# Side-chain changes at a nanobody interface with an Mrr-like domain

The target is a restriction system protein containing an Mrr-like N-terminal domain, from a Crocinitomicaceae bacterium; the sequence may cover only one domain.

Target sequence: MDSREQLQKSLVCMSLKTFIMSVPKQEDAFYPLLDVLAHGKPMWYENMRKRAKEKHFMHLDSIDLIATHSNGQPLLLNRMGWAKINLCIAGFIRTPARDVVQITEAGLAIWKRGTCGWKDLHATAEWQQKMGSEMPK

Starting nanobody: EVQLVESGGGLVQAGGSLRLSCAASGSILSSSQTGWYRQAPGKQRVVVASIPDEEDITYSNSVKGRFTISRDNAKNTVYLQMNSLKPEDTAVYYCWLLSMSARWYWGQGTQVTVSS

Predicted starting complex, target first:
Amino acid sequence: MDSREQLQKSLVCMSLKTFIMSVPKQEDAFYPLLDVLAHGKPMWYENMRKRAKEKHFMHLDSIDLIATHSNGQPLLLNRMGWAKINLCIAGFIRTPARDVVQITEAGLAIWKRGTCGWKDLHATAEWQQKMGSEMPK
Amino acid sequence: EVQLVESGGGLVQAGGSLRLSCAASGSILSSSQTGWYRQAPGKQRVVVASIPDEEDITYSNSVKGRFTISRDNAKNTVYLQMNSLKPEDTAVYYCWLLSMSARWYWGQGTQVTVSS
């Protein structure tokens, strides 16, 4: 039946569209990091990145080996590292010990919304205070 | 210690263009996130553009399509090409840099004034 064949082609097209051909941007990593931390317990930093990659970016394993930052580091891992830094500045994640990360109550609140972008980070009092504390007068 | 020096500001007629430059001391730019803020008199600082890496660029909606941010890691310099300038773009423009140790650095700012 032509209708079935059309639906199968549409589903294949949708499947291809859900596979990211380019490496996710830093902003695309905000919610995935919060999501794997949403259980609320402290986690090792490297385990957070591994679980985020497995749950949200599992189709990109070969891209890690090909796409590198200009400094030679895997681009996705570099962007997740920066995402963690900025989530900490915004007060959504904290670092209770070296190489340990944990979601905060504010981070859980934003996680429950289902998305997290730069607008959400920039809107926090923590971000605004940090941005202003070191500027020259 | 990182020092950031902005240049390229000035007075320009509406519809005109300016190119801002931000020279960073040391060789830190390639391992840092950077961008531009602006602050109009009596208002809060707002993000204009950021370039965490050469392929990850973000603009505020008010400048998208008119401004272009770029970075030259070899020259340790960040640029903001501003086209189709409007009076509401009048502000002090600051470049900023966020190091891997989560330390923010800002320049002293450069004034951009757009007349009608």
């Amino acid at each position: 039946m032509d209708s079935r064949e059309q639906l199968q082609k549409s589903l294949v097209c949708m499947s291809l569209k859900t596979f990211i051909m380019s490496v996710p941007k830093q902003e695309d990593a905000f919610y995935p990091l919060l999501d794997v931390l949403a259980h609320g317990k402290p986690m090792w930093y490297e385990n957070m990145r591994k679980r985020a990659k497995e749950k949200h970016f599992m189709h990109l394993d070969s891209i890690d080996l090909i796409a590198t930052h200009s400094n030679g580091q895997p681009l996705l891992l570099n962007r997740m590292g920066w995402a963690k830094i900025n989530l900490c500045i915004a007060g959504f994640i904290r670092t209770p010990a070296r190489d340990v990360v944990q979601i905060t109550e504010a981070g859980l609140a934003i996680w429950k919304r289902g998305t997290c972008g730069w607008k959400d980070l920039h809107a926090t009092a923590e971000w605004q205070q940090k941005m202003g504390s070191e500027m020259p007068k | 210690e990182v020092q950031l020096v902005e240049s390229g500001g000035g007075l320009v007629q509406a519809g005109g263009s300016l190119r801002l430059s931000c020279a960073a001391s040391g060789s830190i730019l390639s391992s840092s996130q950077t961008g531009w803020y602006r602050q109009a008199p009596g208002k809060q600082r707002v993000v204009v553009a950021s370039i965490p890496d050469e392929e990850d660029i973000t603009y505020s909606n008010s400048v998208k399509g008119r401004f272009t941010i770029s970075r030259d890691n070899a020259k340790n310099t960040v640029y903001l090409q501003m086209n189709s300038l409007k009076p509401e773009d009048t502000a002090v423009y600051y470049c900023w840099l966020l190091s891997m140790s989560a330390r923010w650095y800002w320049g002293q700012g450069t004034q951009v004034t757009v007349s009608s």

The site is mostly helical and includes target residues K25 to E27, R79 to I89 and W118 to P136. Numbering is sequential along each chain and follows no antibody scheme, and residues belong to the binder unless marked as the target's. Every structure and every judgment of binding here comes from prediction, not measurement.

## Contacts across the three CDRs

The first variant combines S31L, D56E, L98N and S99T. D56 lies against target K25 and hydrogen-bonds to the target Q26 backbone, L98 rests on target W82 and I89, and both serines graze target W82. If these changes are made, predicted binding is far poorer. No reliable pose emerges; placing a polar asparagine on a hydrophobic patch is one possible cause.

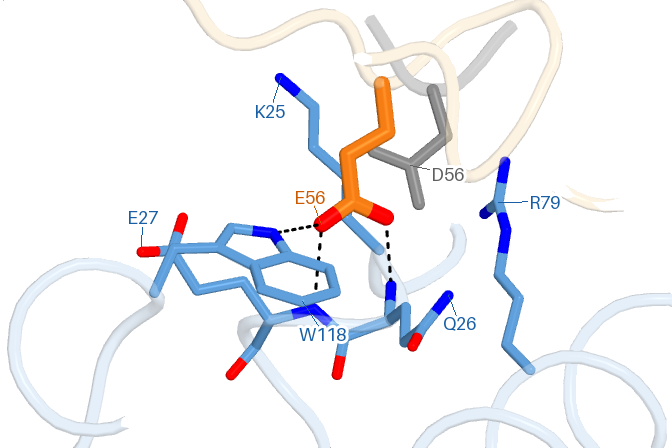
D56E is shown near target K25, Q26 and R79, with the old side chain gray, the new one orange and target residues blue. In every panel, a dashed line is a polar contact in that particular model; the text goes by what most predictions agree on, which may be fewer bonds.

D53N, L98I, A102V and W104Y alter the D53 salt bridge to target R79, the L98 packing, the light contact of A102 with target I85 and K130, and the packing of W104 on target W127 and K130. The computed verdict is greatly reduced binding relative to the start. The complex is uncertain, and the lost charge is only one candidate explanation.

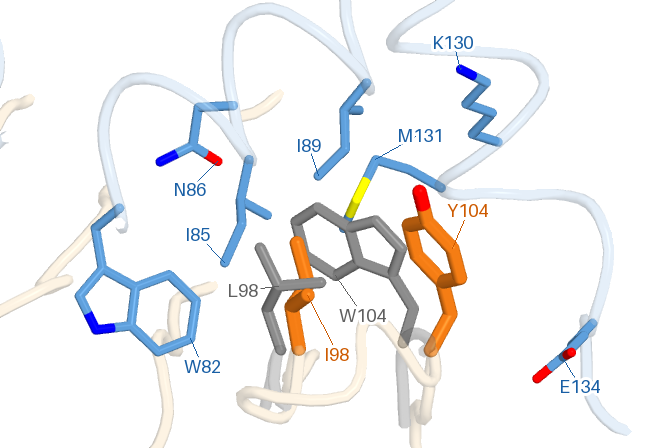
W104Y and L98I are shown with target W82, I89, K130 and M131.

Next come D56Q, S99F, M100I and R103S. D56 meets target K25 and Q26, M100 and more lightly S99 touch target W82, and R103 grazes target E134. The predicted effect is detrimental, so the starting design stays. Q56 keeps the aspartate's contacts, I100 adds target I85 and framework R45 gains partners, so the contacts do not explain the decline.

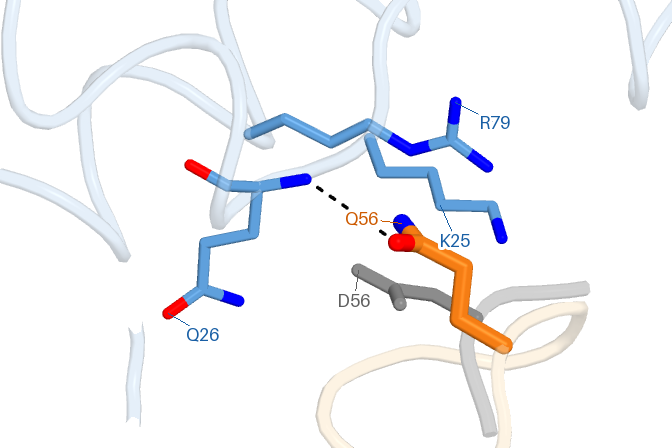
D56Q is shown beside target K25, Q26 and R79.

Another variant carries Q33E, E55G, T58D and S99T. Q33 rests on target W82 and hydrogen-bonds to target N86, the E55 backbone bonds to target K25, and T58 and S99 brush target W118 and W82, respectively. Predicted affinity stands above that of the start, and all four changes are carried forward. E33 keeps the glutamine's contacts, G55 loses the backbone bond, and D58 settles against target W118 despite the like charge of target E27 nearby. The added packing may help, but no change is isolated.

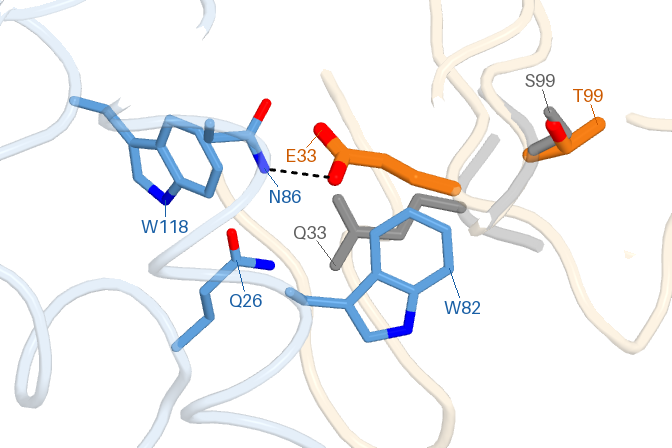
Q33E and S99T are shown with target Q26, W82 and N86.

## Around target W82 and R79

M100P replaces a methionine that now lies on target W82 and I85. If this single change is made, binding is expected to be far poorer than for the best design so far. No dependable pose results, suggesting that in this sequence context the loop needs methionine's packing or flexibility.

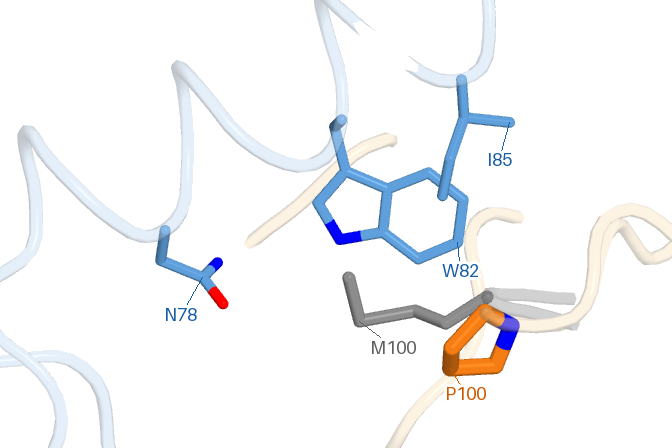
M100P is shown near target N78, W82 and I85.

S31I, E33V, W104S and Y105M are made together. E33 bonds to target N86 and W104 covers target I89, W127 and M131, whereas S31 is peripheral and Y105 has no steady partner. The modelled verdict is sharply reduced binding. The pose is unresolved, though valine's inability to keep the hydrogen bond may contribute.

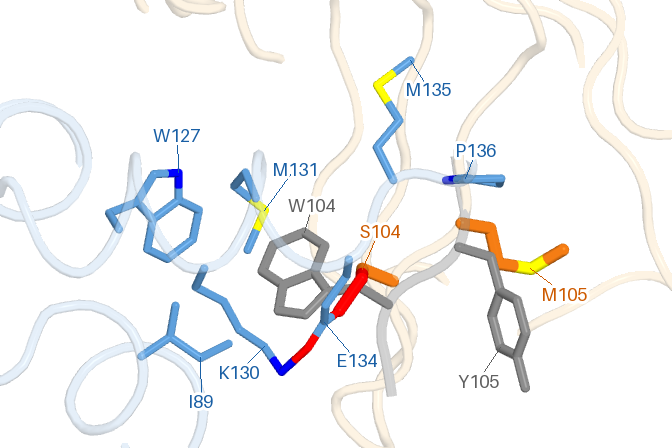
W104S and Y105M are shown with target I89, W127 and M131.

S31N, D53R, E54L and T99D change two residues skimming target W82 and two CDR2 acids: D53 pairs with target R79, and E54 hydrogen-bonds to target S70 and, through its backbone, target R79. The predicted effect is strongly detrimental. No convincing complex forms, plausibly because R53 brings a positive charge toward target R79.

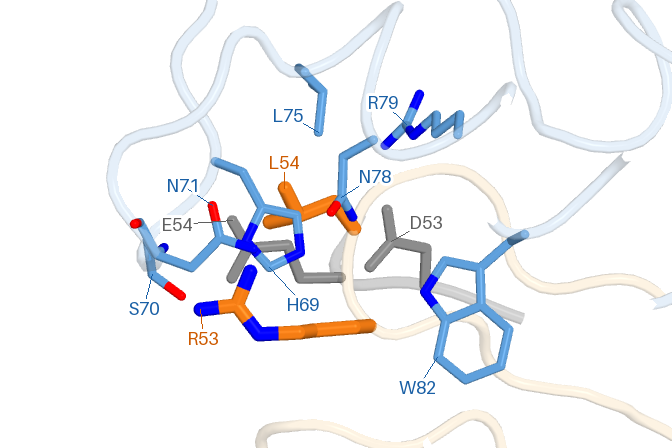
D53R and E54L are laid onto the earlier design's pose, near target H69, S70 and R79.

S32P, E54R, M100L and Y105E affect the slight contact of S32 with target W82, the E54 hydrogen bonds, the M100 packing and the unengaged Y105. Computed affinity stands far below that of the best design so far. Placement is uncertain, but another charge reversal near target R79 could be responsible.

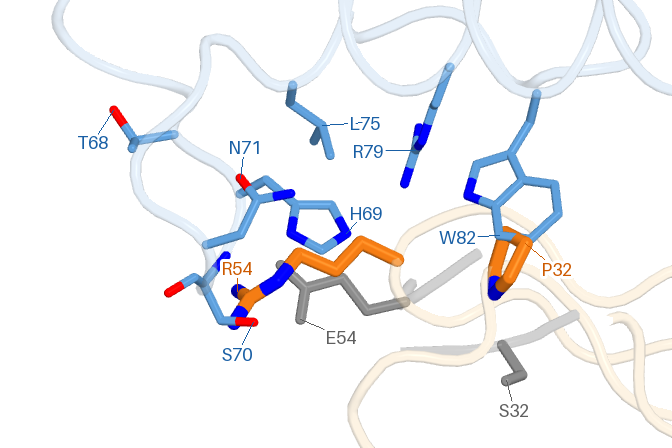
E54R and S32P are laid onto the earlier design's pose, near target S70, R79 and W82.

In the variant with S31I, E33Y, P52R and T99I, the replaced proline lies against target Q26 and W118, while the other three residues touch target W82. If these changes are made, binding is predicted to be much poorer. With no reliable pose, crowding by the bulky tyrosine and arginine remains a conjecture.

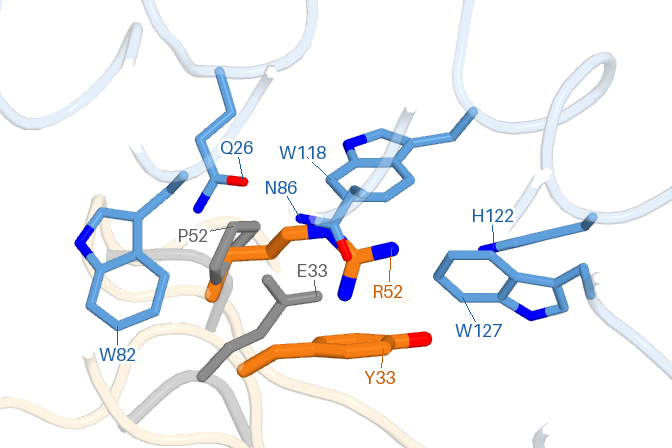
P52R and E33Y are shown with target Q26, W82, N86 and W118.

S31K, S32N, D58Y and L98F replace two serines at the edge of target W82, the aspartate on target W118 and the leucine on target W82 and I89. The computed verdict is greatly reduced binding. The nanobody finds no clear position, perhaps because the larger side chains do not fit.

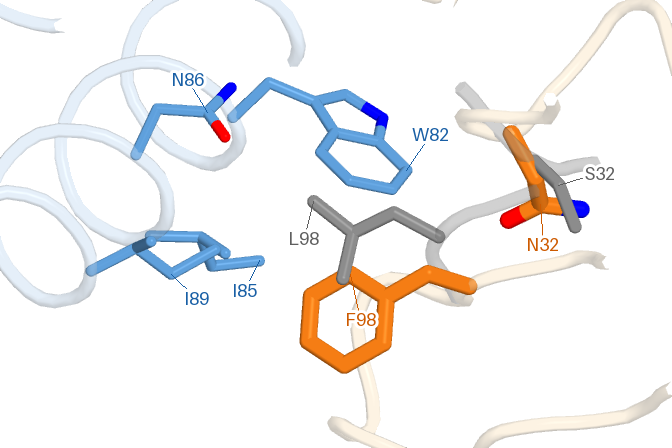
L98F and S32N are shown with target W82, I85 and I89.

E33S, D56T, D58Q and W104D change residues whose respective partners include target N86, Q26, W118 and W127. The expected effect on binding is severely detrimental. No trustworthy pose remains, and disturbing so many contacts at once prevents singling out a cause.

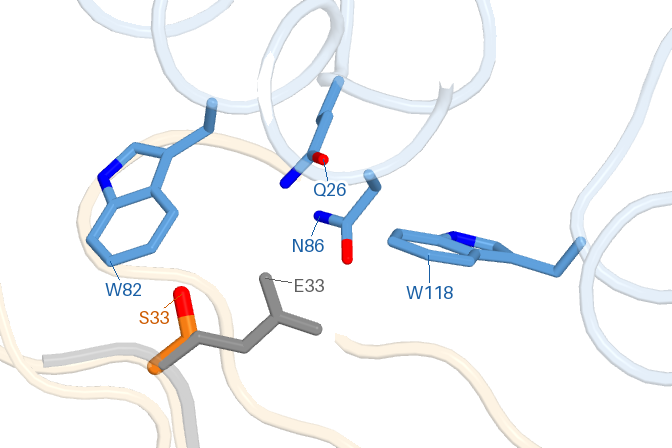
E33S is laid onto the earlier design's pose, beside target Q26, W82 and N86.

E33D alone shortens the side chain that rests on target W82 and bonds to target N86. Predicted affinity stands far below that of the best design so far. The pose is unresolved, but because charge is conserved, reach probably matters: glutamine and glutamate both make the hydrogen bond, and aspartate is one methylene shorter.

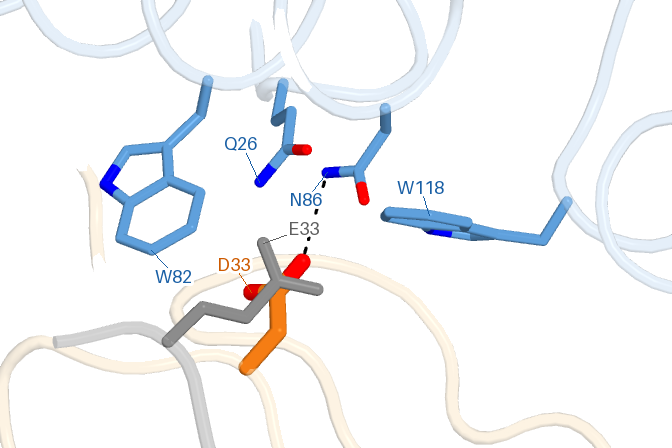
E33D is shown with target Q26, W82 and N86.

## CDR2 and the CDR3 flank

P52L replaces the proline lying against target Q26 and W118. If this change is made, predicted binding is better, and it is carried forward. L52 packs against target R79 and W82, while E54 gains a salt bridge to target K17 and D56 gains one to target R79; framework Q44 and R45 lose some contacts. Leucine may fill this space better and position the neighboring acids more favorably.

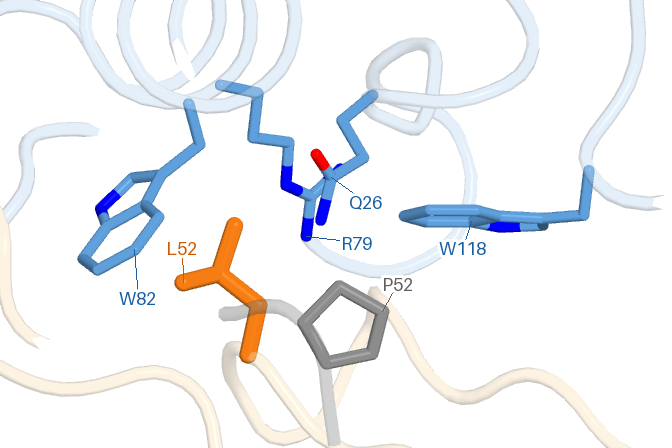
P52L is shown among target Q26, R79, W82 and W118.

L29V, T34L, M100P and W104A follow. L29 and T34 have no steady target contacts, M100 rests on target W82, and W104 touches target I89, W127 and E134. The computed verdict is improved binding, and all four changes are kept. P100 retains the packing on target W82, A104 only grazes target M131, and V29 and L34 remain unengaged. L52 and D56 gain packing on target Q26, while E54 exchanges its salt bridge for contact with target I20. Since M100P alone is unfavorable in the earlier background, L52 or the accompanying changes presumably accommodate it.

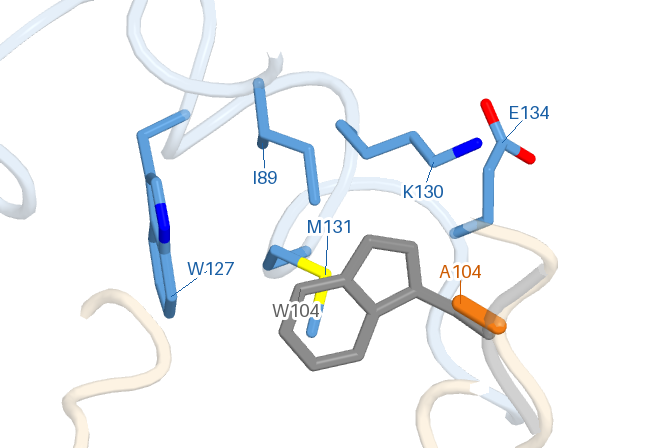
W104A is shown with target I89, W127, M131 and E134.

S32T, D53N, G55I and D56N replace two lightly contacting residues and both aspartates that form salt bridges with target R79. The predicted effect is strongly detrimental. No dependable complex emerges; neutralizing both acids is a likely cause, although replacing the flexible G55 could also strain the loop.

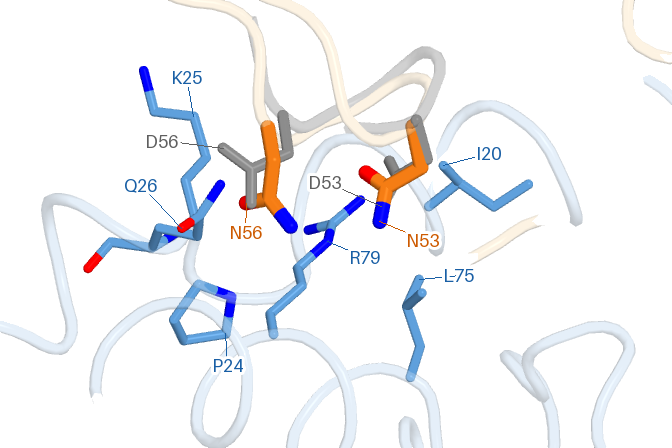
D56N and D53N are laid onto the earlier design's pose, near target K25, Q26 and R79.

D53R, D56E, D58E and A102L alter the same two salt bridges, the aspartate on target W118 and an alanine whose backbone bonds to target K130. Modelled affinity stands far below that of the best design so far. The pose is uncertain, but repulsion between R53 and target R79 would agree with the earlier D53R variant.

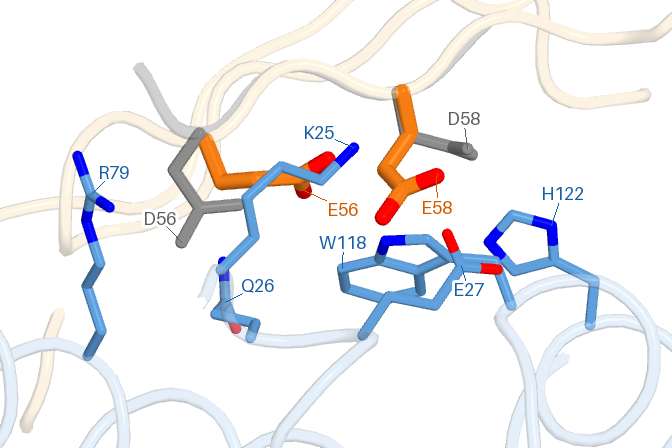
D56E and D58E are laid onto the earlier design's pose, near target Q26, E27, R79 and W118.

## The interface as a whole

The best design overall carries L29V, Q33E, T34L, P52L, E55G, T58D, S99T, M100P and W104A. It has a confidently modelled interface and is predicted to bind far better than the start.

Final sequence: EVQLVESGGGLVQAGGSLRLSCAASGSIVSSSELGWYRQAPGKQRVVVASILDEGDIDYSNSVKGRFTISRDNAKNTVYLQMNSLKPEDTAVYYCWLLTPSARAYWGQGTQVTVSS

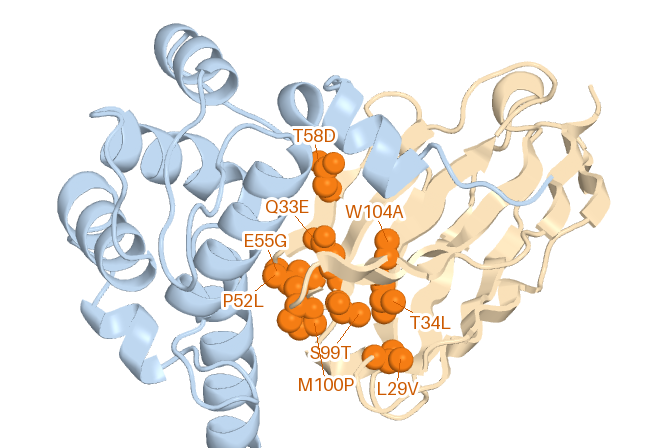
The final complex shows the target in pale blue and the binder in pale orange, with side chains that differ from the start as orange spheres.

The predictions favor a binder that surrounds target W82 with nonpolar side chains, here L52, L98 and P100, and offers target R79 aspartates at positions 53 and 56. Position 33 appears to need a polar side chain of glutamate or glutamine length to reach target N86. At the margins, D58 packs against target W118, and Y37, Y94, W96 and W106 provide aromatic cover for target M131 and M135. A large residue at 104 is dispensable in the final context, and proline at 100 depends on its background.

The predictions disfavor shortening residue 33. They also argue against neutralizing or reversing the CDR2 charges facing target R79 and against replacing L98, although that evidence comes only from combined changes.